The surface this minibinder covers on its target, a protein-glutamate methylesterase from Entotheonella, is made mostly of loops. They present hydrophobic side chains beside glycines whose backbone is open to hydrogen bonding. Every structure and binding verdict here comes from computational prediction, not from measurement.

Target sequence: MDGRIIAIGCSTGGPRALKTIIPYLPADFPAAILVVQHMKKLHTQQLAMQLDRLSHLEVKEAEAGDRILAGRVLLAPGGMHMVAGMGKRVTLLDTDPVNFVKPSVDVLFESVATVYGERSIGVVLTGIGHDGAEGARLIRTAGGRVIAEDQSTCVIFGMPKAVIDDKLAHEIQPLQHIAPRLKSLTKPQQ

Starting binder: MTKEEFDRLVKIAVEAAKKGEYEEAFKAAIKAEEGVPPELTRTKSYEILKDVLDEIAEKLGLQ

Predicted complex (target, then binder):
């Protein structure tokens, strides 16, 4: 079966949350990961470098046309929206902010739902506001799976709360459980 | 929460952060976020709240 895609959205507290997930994924992780962290332009490159240093996976700030590959993590650059495009490559869009943020989790999640359908897994972590809730709805409607970070581990229980309150989460998981769940959900099926 | 109360909490958070009083800034900012009605999330004050929360979280080691 064609591989699953994981899309992760986060804001305040997100860098710490990502460091609790991405480094725990094995080098042979069978899924690609696309990440939106609400962060300003110059900081997203630094975050990607930090995660890459800590991880078994390749982690980089996305560039237009980057391939979406198992074992690769692409972090949306601050100041641009990132979408999963046809042909398993990302596209960067310099369009208006969505939910007053750029990159927006909703923009990423909508694209992943459209391109990957039931193979999509949306993960919404700590953050202010509600960016990601509409995208999570689209992932769920496409037959994908939605995980929200549990309140007990959030720095800001905003973005996950919006997903949970709208009854969009299939799973509500404390941060330390998320990497194990992603490993389980992406195992090849016979 | 009213617009006036929201704007006041955001201002308190910003001013406390400028003074380096990050625990107090965080308390005010969280109260603003938890109480903000949906119609105020499209305002300039909300963008300011977002920015100051990221700064506060960094200073408190939560980022």
């Amino acid at each position: 079966m064609d591989g699953r895609i994981i899309a992760i959205g986060c804001s305040t507290g997100g860098p710490r949350a990502l460091k609790t997930i991405i480094p725990y994924l094995p080098a042979d992780f069978p899924a690609a990961i696309l990440v939106v962290q609400h962060m300003k332009k110059l900081h997203t490159q630094q975050l990607a470098m930090q995660l890459d240093r800590l991880s078994h996976l390749e982690v980089k700030e996305a560039e237009a046309g980057d391939r979406i590959l198992a074992g690769r993590v692409l972090l949306a650059p601050g100041g641009m929206h990132m979408v999963a495009g046809m042909g398993k490559r990302v596209t960067l869009l310099d369009t208006d902010p969505v939910n007053f943020v750029k990159p927006s989790v909703d923009v990423l999640f909508e694209s992943v739902a459209t391109v990957y359908g039931e193979r999509s897994i949306g993960v919404v972590l700590t953050g202010i506001g509600h960016d990601g809730a509409e995208g999570a709805r689209l992932i769920r409607t496409a037959g994908g799976r939605v995980i929200a970070e549990d309140q007990s581990t959030c720095v800001i229980f905003g973005m996950p709360k919006a997903v949970i309150d709208d009854k969009l989460a299939h799973e509500i998981q404390p941060l330390q459980h998320i990497a194990p769940r992603l490993k389980s959900l992406t195992k090849p099926q016979q | 929460m009213t617009k006036e109360e929201f704007d006041r909490l955001v201002k308190i958070a910003v001013e406390a952060a400028k003074k380096g009083e990050y625990e107090e800034a965080f308390k005010a900012a969280i109260k603003a976020e938890e109480g903000v009605p949906p119609e105020l999330t499209r305002t300039k004050s909300y963008e300011i709240l977002k920015d100051v929360l990221d700064e506060i979280a960094e200073k408190l080691g939560l980022q």

At the start, binder residues Glu33, Tyr46, Leu49, Lys50 and Leu53 surround target Ile128. Binder Phe26 and Leu62 rest on the target's Val155–Ile156 patch, and binder Arg42 and Glu47 meet target Phe100. The binder's last residue, Gln63, hydrogen-bonds to the backbone of target Gly13 and Arg16. All mutations are in the binder, and each variant is built from, and compared with, the best design so far.

Does E33R/A57Q leave the binder's affinity intact?

Result: No, predicted affinity drops sharply. Binder Glu33 lies against target Ile128 and hydrogen-bonds to the backbone of target Gly129, while binder Ala57 only grazes target Thr12. With both replaced, the binder cannot be placed reliably, and neither mutation can be blamed alone.

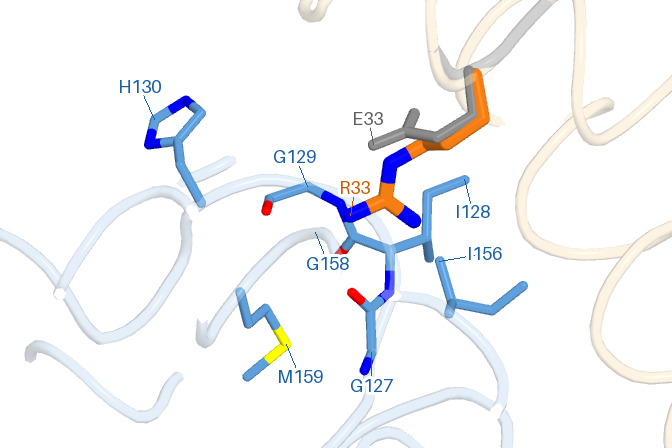
E33R laid onto the earlier pose, with the old side chain gray, the new one orange, and target residues including Ile128 and Gly129 blue. The close-ups each come from a single predicted structure, whose polar contacts are dashed; the text goes by what most predictions agree on, which may be fewer bonds.

Is E33R/A57I expected to enhance or reduce affinity?

Result: It is expected to reduce it greatly. Again no dependable pose emerges. The shared Arg33 is the natural suspect, since a long, positive side chain cannot accept a hydrogen bond as glutamate can, but both variants also enlarge binder Ala57. The starting design stays.

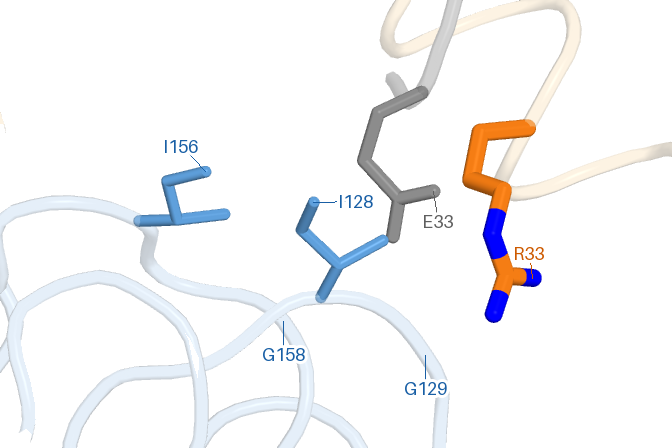
E33R beside target Ile128, Gly129, Ile156 and Gly158.

Which tag fits I30R/E33D: better, worse or tie?

Result: Better, by prediction, and both mutations are carried forward. Binder Asp33 still touches target Ile128, though without glutamate's bond to target Gly129. Binder Arg30 brushes target Val155 and Ile156, where isoleucine brushes only the latter. These small differences do not explain the gain.

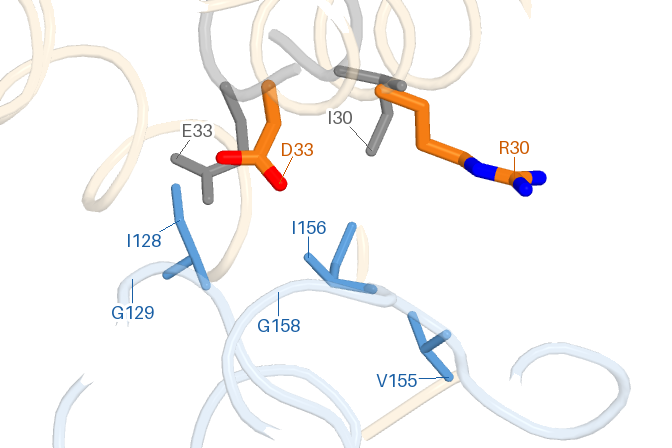
E33D and I30R near target Ile128, Gly129, Val155 and Ile156.

How does D33I/L62K/Q63L rate as a change to binding?

Result: Very harmful, most likely. Binder Ile33 reaches target Ile156 as well as Ile128, but the binder's tail lets go of target Val155 and Gly13. The pose shifts, pulling binder Phe26 and Tyr46 off their hydrophobic partners. New contacts, such as binder Ala57 on target Val155, apparently fail to compensate.

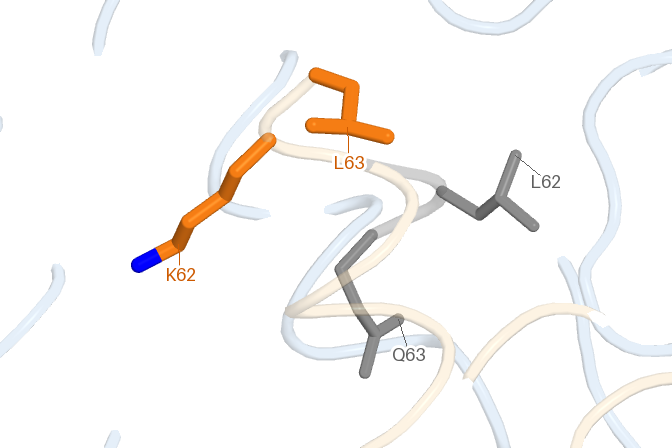
Q63L and L62K, with the old binder laid onto the new pose.

Does affinity survive F26H/R42G/Q63K?

Result: No, it is predicted to fall steeply, and no trustworthy pose remains. The original residues hold three separate parts of the target: Val155 and Ile156, Phe100, and the Gly13 backbone. A more polar ring, a glycine in a helix or a new charge on the tail could each contribute.

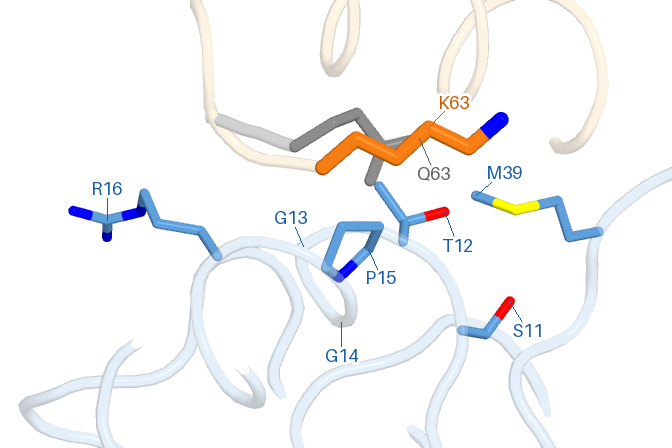
Q63K laid onto the earlier pose, near target Gly13, Pro15 and Arg16.

Should K50R enhance affinity or reduce it?

Result: It is expected to enhance it, and it is kept. Binder Lys50 contacts target Ile128, whereas arginine spans both Ile128 and Val101. The charge is unchanged, so longer reach and a broad, flat tip probably account for the gain.

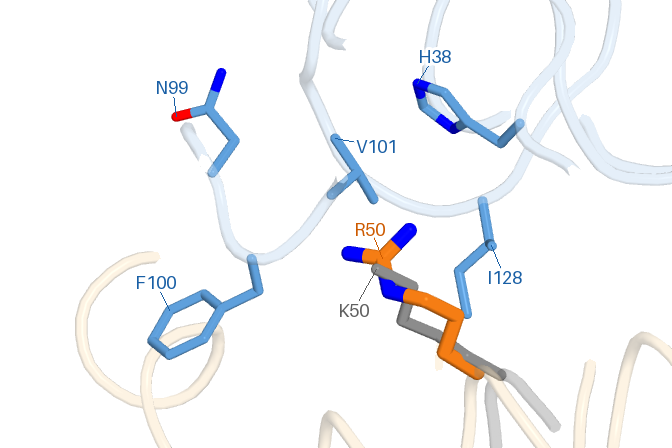
K50R with target Phe100, Val101 and Ile128.

Is L49T better, worse or a tie?

Result: Far worse, as modelled. Binder Leu49 sits against target Ile128, and with threonine the binding arrangement becomes uncertain. Threonine is shorter, more polar and less suited to a helix, so it probably weakens the hydrophobic enclosure of that isoleucine.

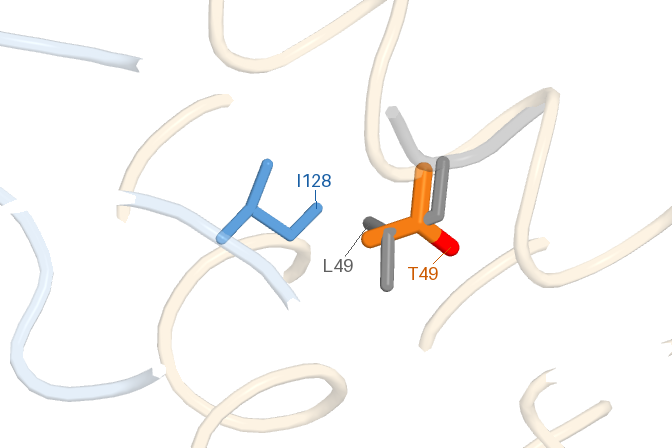
L49T next to target Ile128.

How would you rate the effect of D51S on binding?

Result: Neutral, most likely. Neither aspartate nor serine holds a steady contact with the target in this design, which fits the tie. Binder Tyr46 loses its packing against target Gly129 at no evident cost. The binder keeps Asp51.

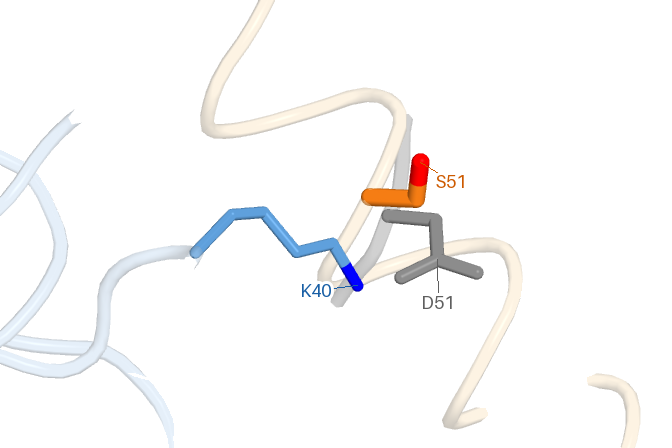
D51S near target Lys40.

Does R42K/L62E preserve affinity?

Result: No, computed affinity drops a long way. Binder Arg42 leans on target Phe100 and binder Leu62 on target Val155, but the variant has no reliable pose. A carboxylate is plausibly a poor partner for valine, and lysine lacks arginine's flat face for an aromatic ring; the two effects cannot be separated.

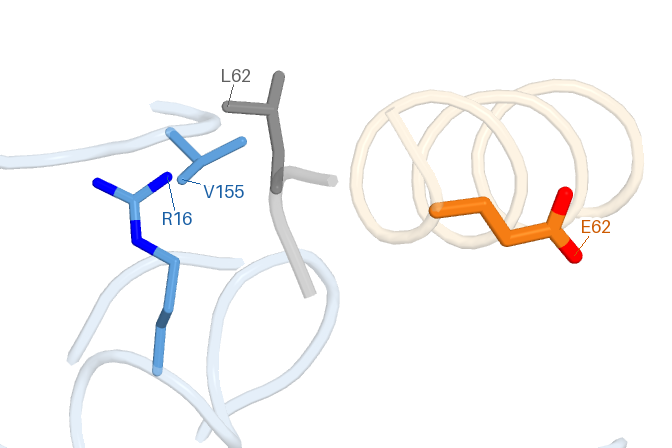
L62E laid onto the earlier pose, beside target Arg16 and Val155.

Is F26L/L53A/Q63N expected to raise or lower affinity?

Result: It is expected to raise it, and this becomes the best design so far. Binder Asn63 keeps glutamine's bonds to target Gly13 and Arg16 and adds packing against target Pro15. The smaller binder residues Leu26 and Ala53 now only skim the target.

Meanwhile, binder Arg30 and Asp33 gain hydrogen bonds to the backbone of target Val155 and Gly129, respectively, and Asp33 also meets target Ile156. Trimming bulk may let these polar groups settle into place, though no single mutation can take the credit.

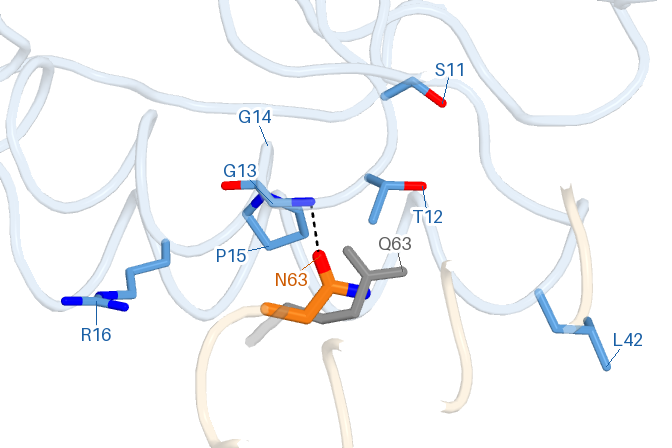
Q63N with target Gly13, Pro15 and Arg16.

Would you tag Y46F as better, worse or a tie?

Result: Better in the prediction, so it is carried forward. Binder Tyr46 hydrogen-bonds to the backbone of target Gly129, whereas phenylalanine packs against both Ile128 and Gly129. Binder Thr41 also gains a hydrogen bond to target His130. Losing the hydroxyl seemingly lets the ring fit this loop more closely, so a hydrogen bond is not always worth keeping.

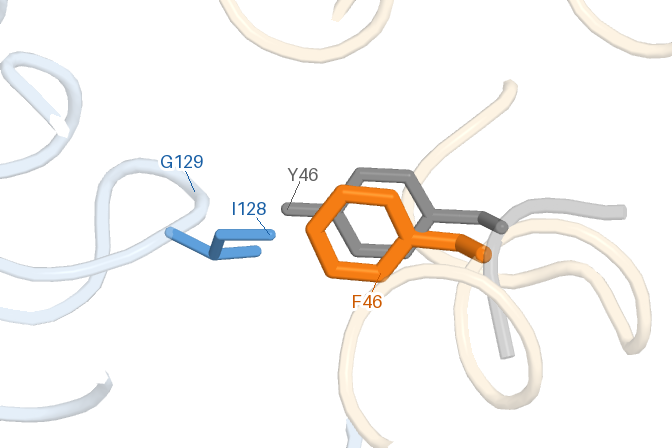
Y46F beside target Ile128 and Gly129.

What rating does R42N/L49F/N63Q earn for binding?

Result: Harmful, most likely. All three positions keep their target partners: Phe100 for binder Asn42, Ile128 for binder Phe49, and Gly13, Pro15 and Arg16 for binder Gln63. Binder Gly61 loses its backbone hydrogen bond to target Arg16, which may matter, but the contacts give no clear explanation.

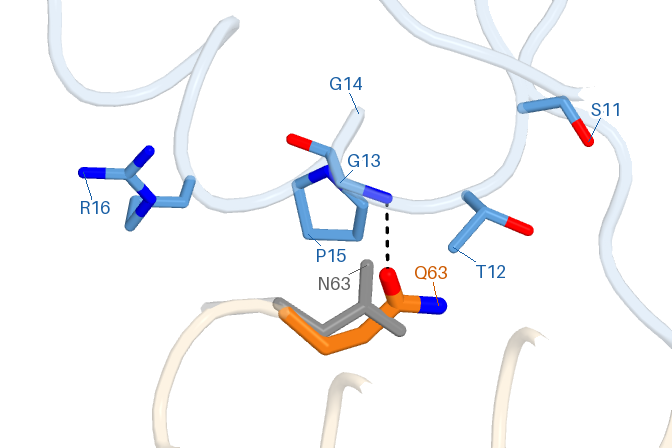
N63Q near target Gly13, Pro15 and Arg16.

Does A16L leave affinity intact?

Result: Yes, predicted affinity is about the same, and the mutation is not adopted. Position 16, in the binder's first helix, has no lasting target contact with either side chain. The bond from binder Gly61 to target Arg16 disappears here too, suggesting that its loss alone costs little.

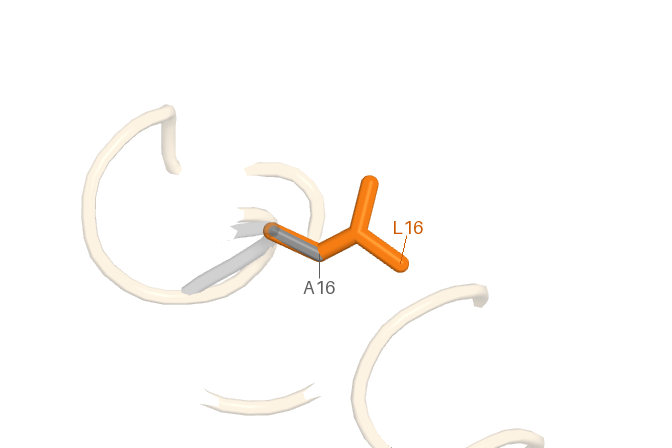
A16L, with no target residue close enough to be drawn.

Is E47G likely to enhance or reduce affinity?

Result: It is expected to do neither. Although binder Glu47 touches target Phe100 in the starting design, by now it has no steady partner, and glycine finds none. The helix seems to tolerate the added flexibility, but Glu47 stays.

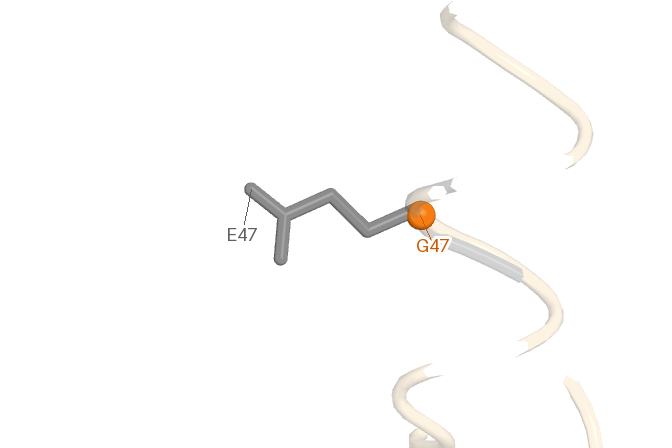
E47G, with no target residue within drawing range.

Better, worse or tie: which describes N63F?

Result: Far worse, by prediction. Binder Phe63 still rests on target Pro15 but loses asparagine's hydrogen bonds to target Gly13 and Arg16. A new backbone bond from binder Leu62 to target Arg16 does not rescue it. This stretch of target backbone, at the start of a helix, appears to need a polar partner.

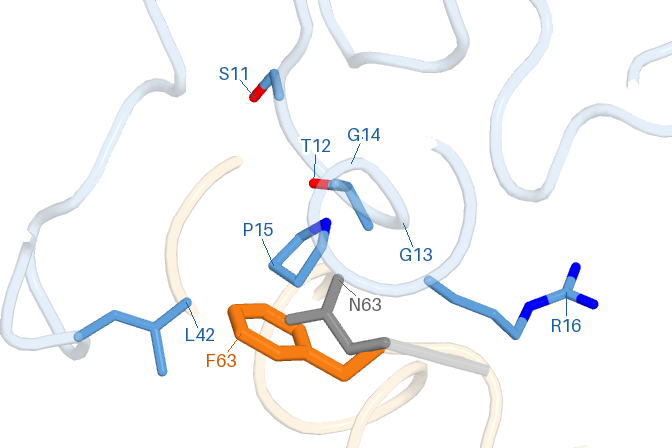
N63F with target Gly13, Pro15 and Arg16.

How does E34A rate as a modification to binding?

Result: Neutral, most likely. Binder Glu34 only grazes target Lys161, and alanine makes no steady contact. Despite their opposite charges, the glutamate and lysine apparently contribute little as a pair. The mutation is not kept.

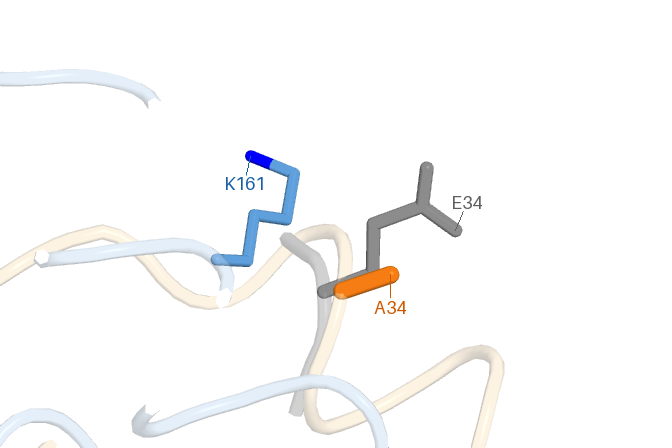
E34A near target Lys161.

The best design overall carries F26L/I30R/E33D/Y46F/K50R/L53A/Q63N. It is predicted to bind far better than the start, with a confidently modelled interface.

Final binder: MTKEEFDRLVKIAVEAAKKGEYEEALKAARKADEGVPPELTRTKSFEILRDVADEIAEKLGLN

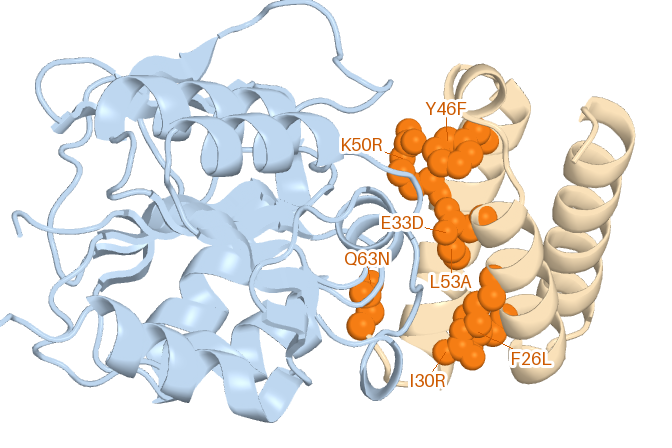
The whole final complex, with the target pale blue, the binder pale orange, and side chains that differ from the start as orange spheres.

The predictions favor a binder that encloses target Ile128, using phenylalanine at binder position 46, leucine at 49, and an arginine at 50 that also reaches target Val101. Around that core, they favor polar side chains that bond to the target's backbone: binder Arg30 to Val155, Asp33 to Gly129, and Asn63 to Gly13. Those three, like the smaller binder residues at 26 and 53, show their gains only in combined mutations.

At the rim, the favored design keeps binder Arg42 on target Phe100 and binder Leu62 on target Val155. Binder Thr41 and Asp54 hydrogen-bond to target His130 and Thr12. Binder Asp51 forms a salt bridge with target Lys40, whose worth in the final design is untested.

The predictions argue most directly against threonine at binder position 49 and phenylalanine at 63. From combined mutations, they also discourage arginine or isoleucine at 33, a charge at 62, and replacing Arg42. The changes tried at binder positions 16, 34, 47 and 51 make little predicted difference.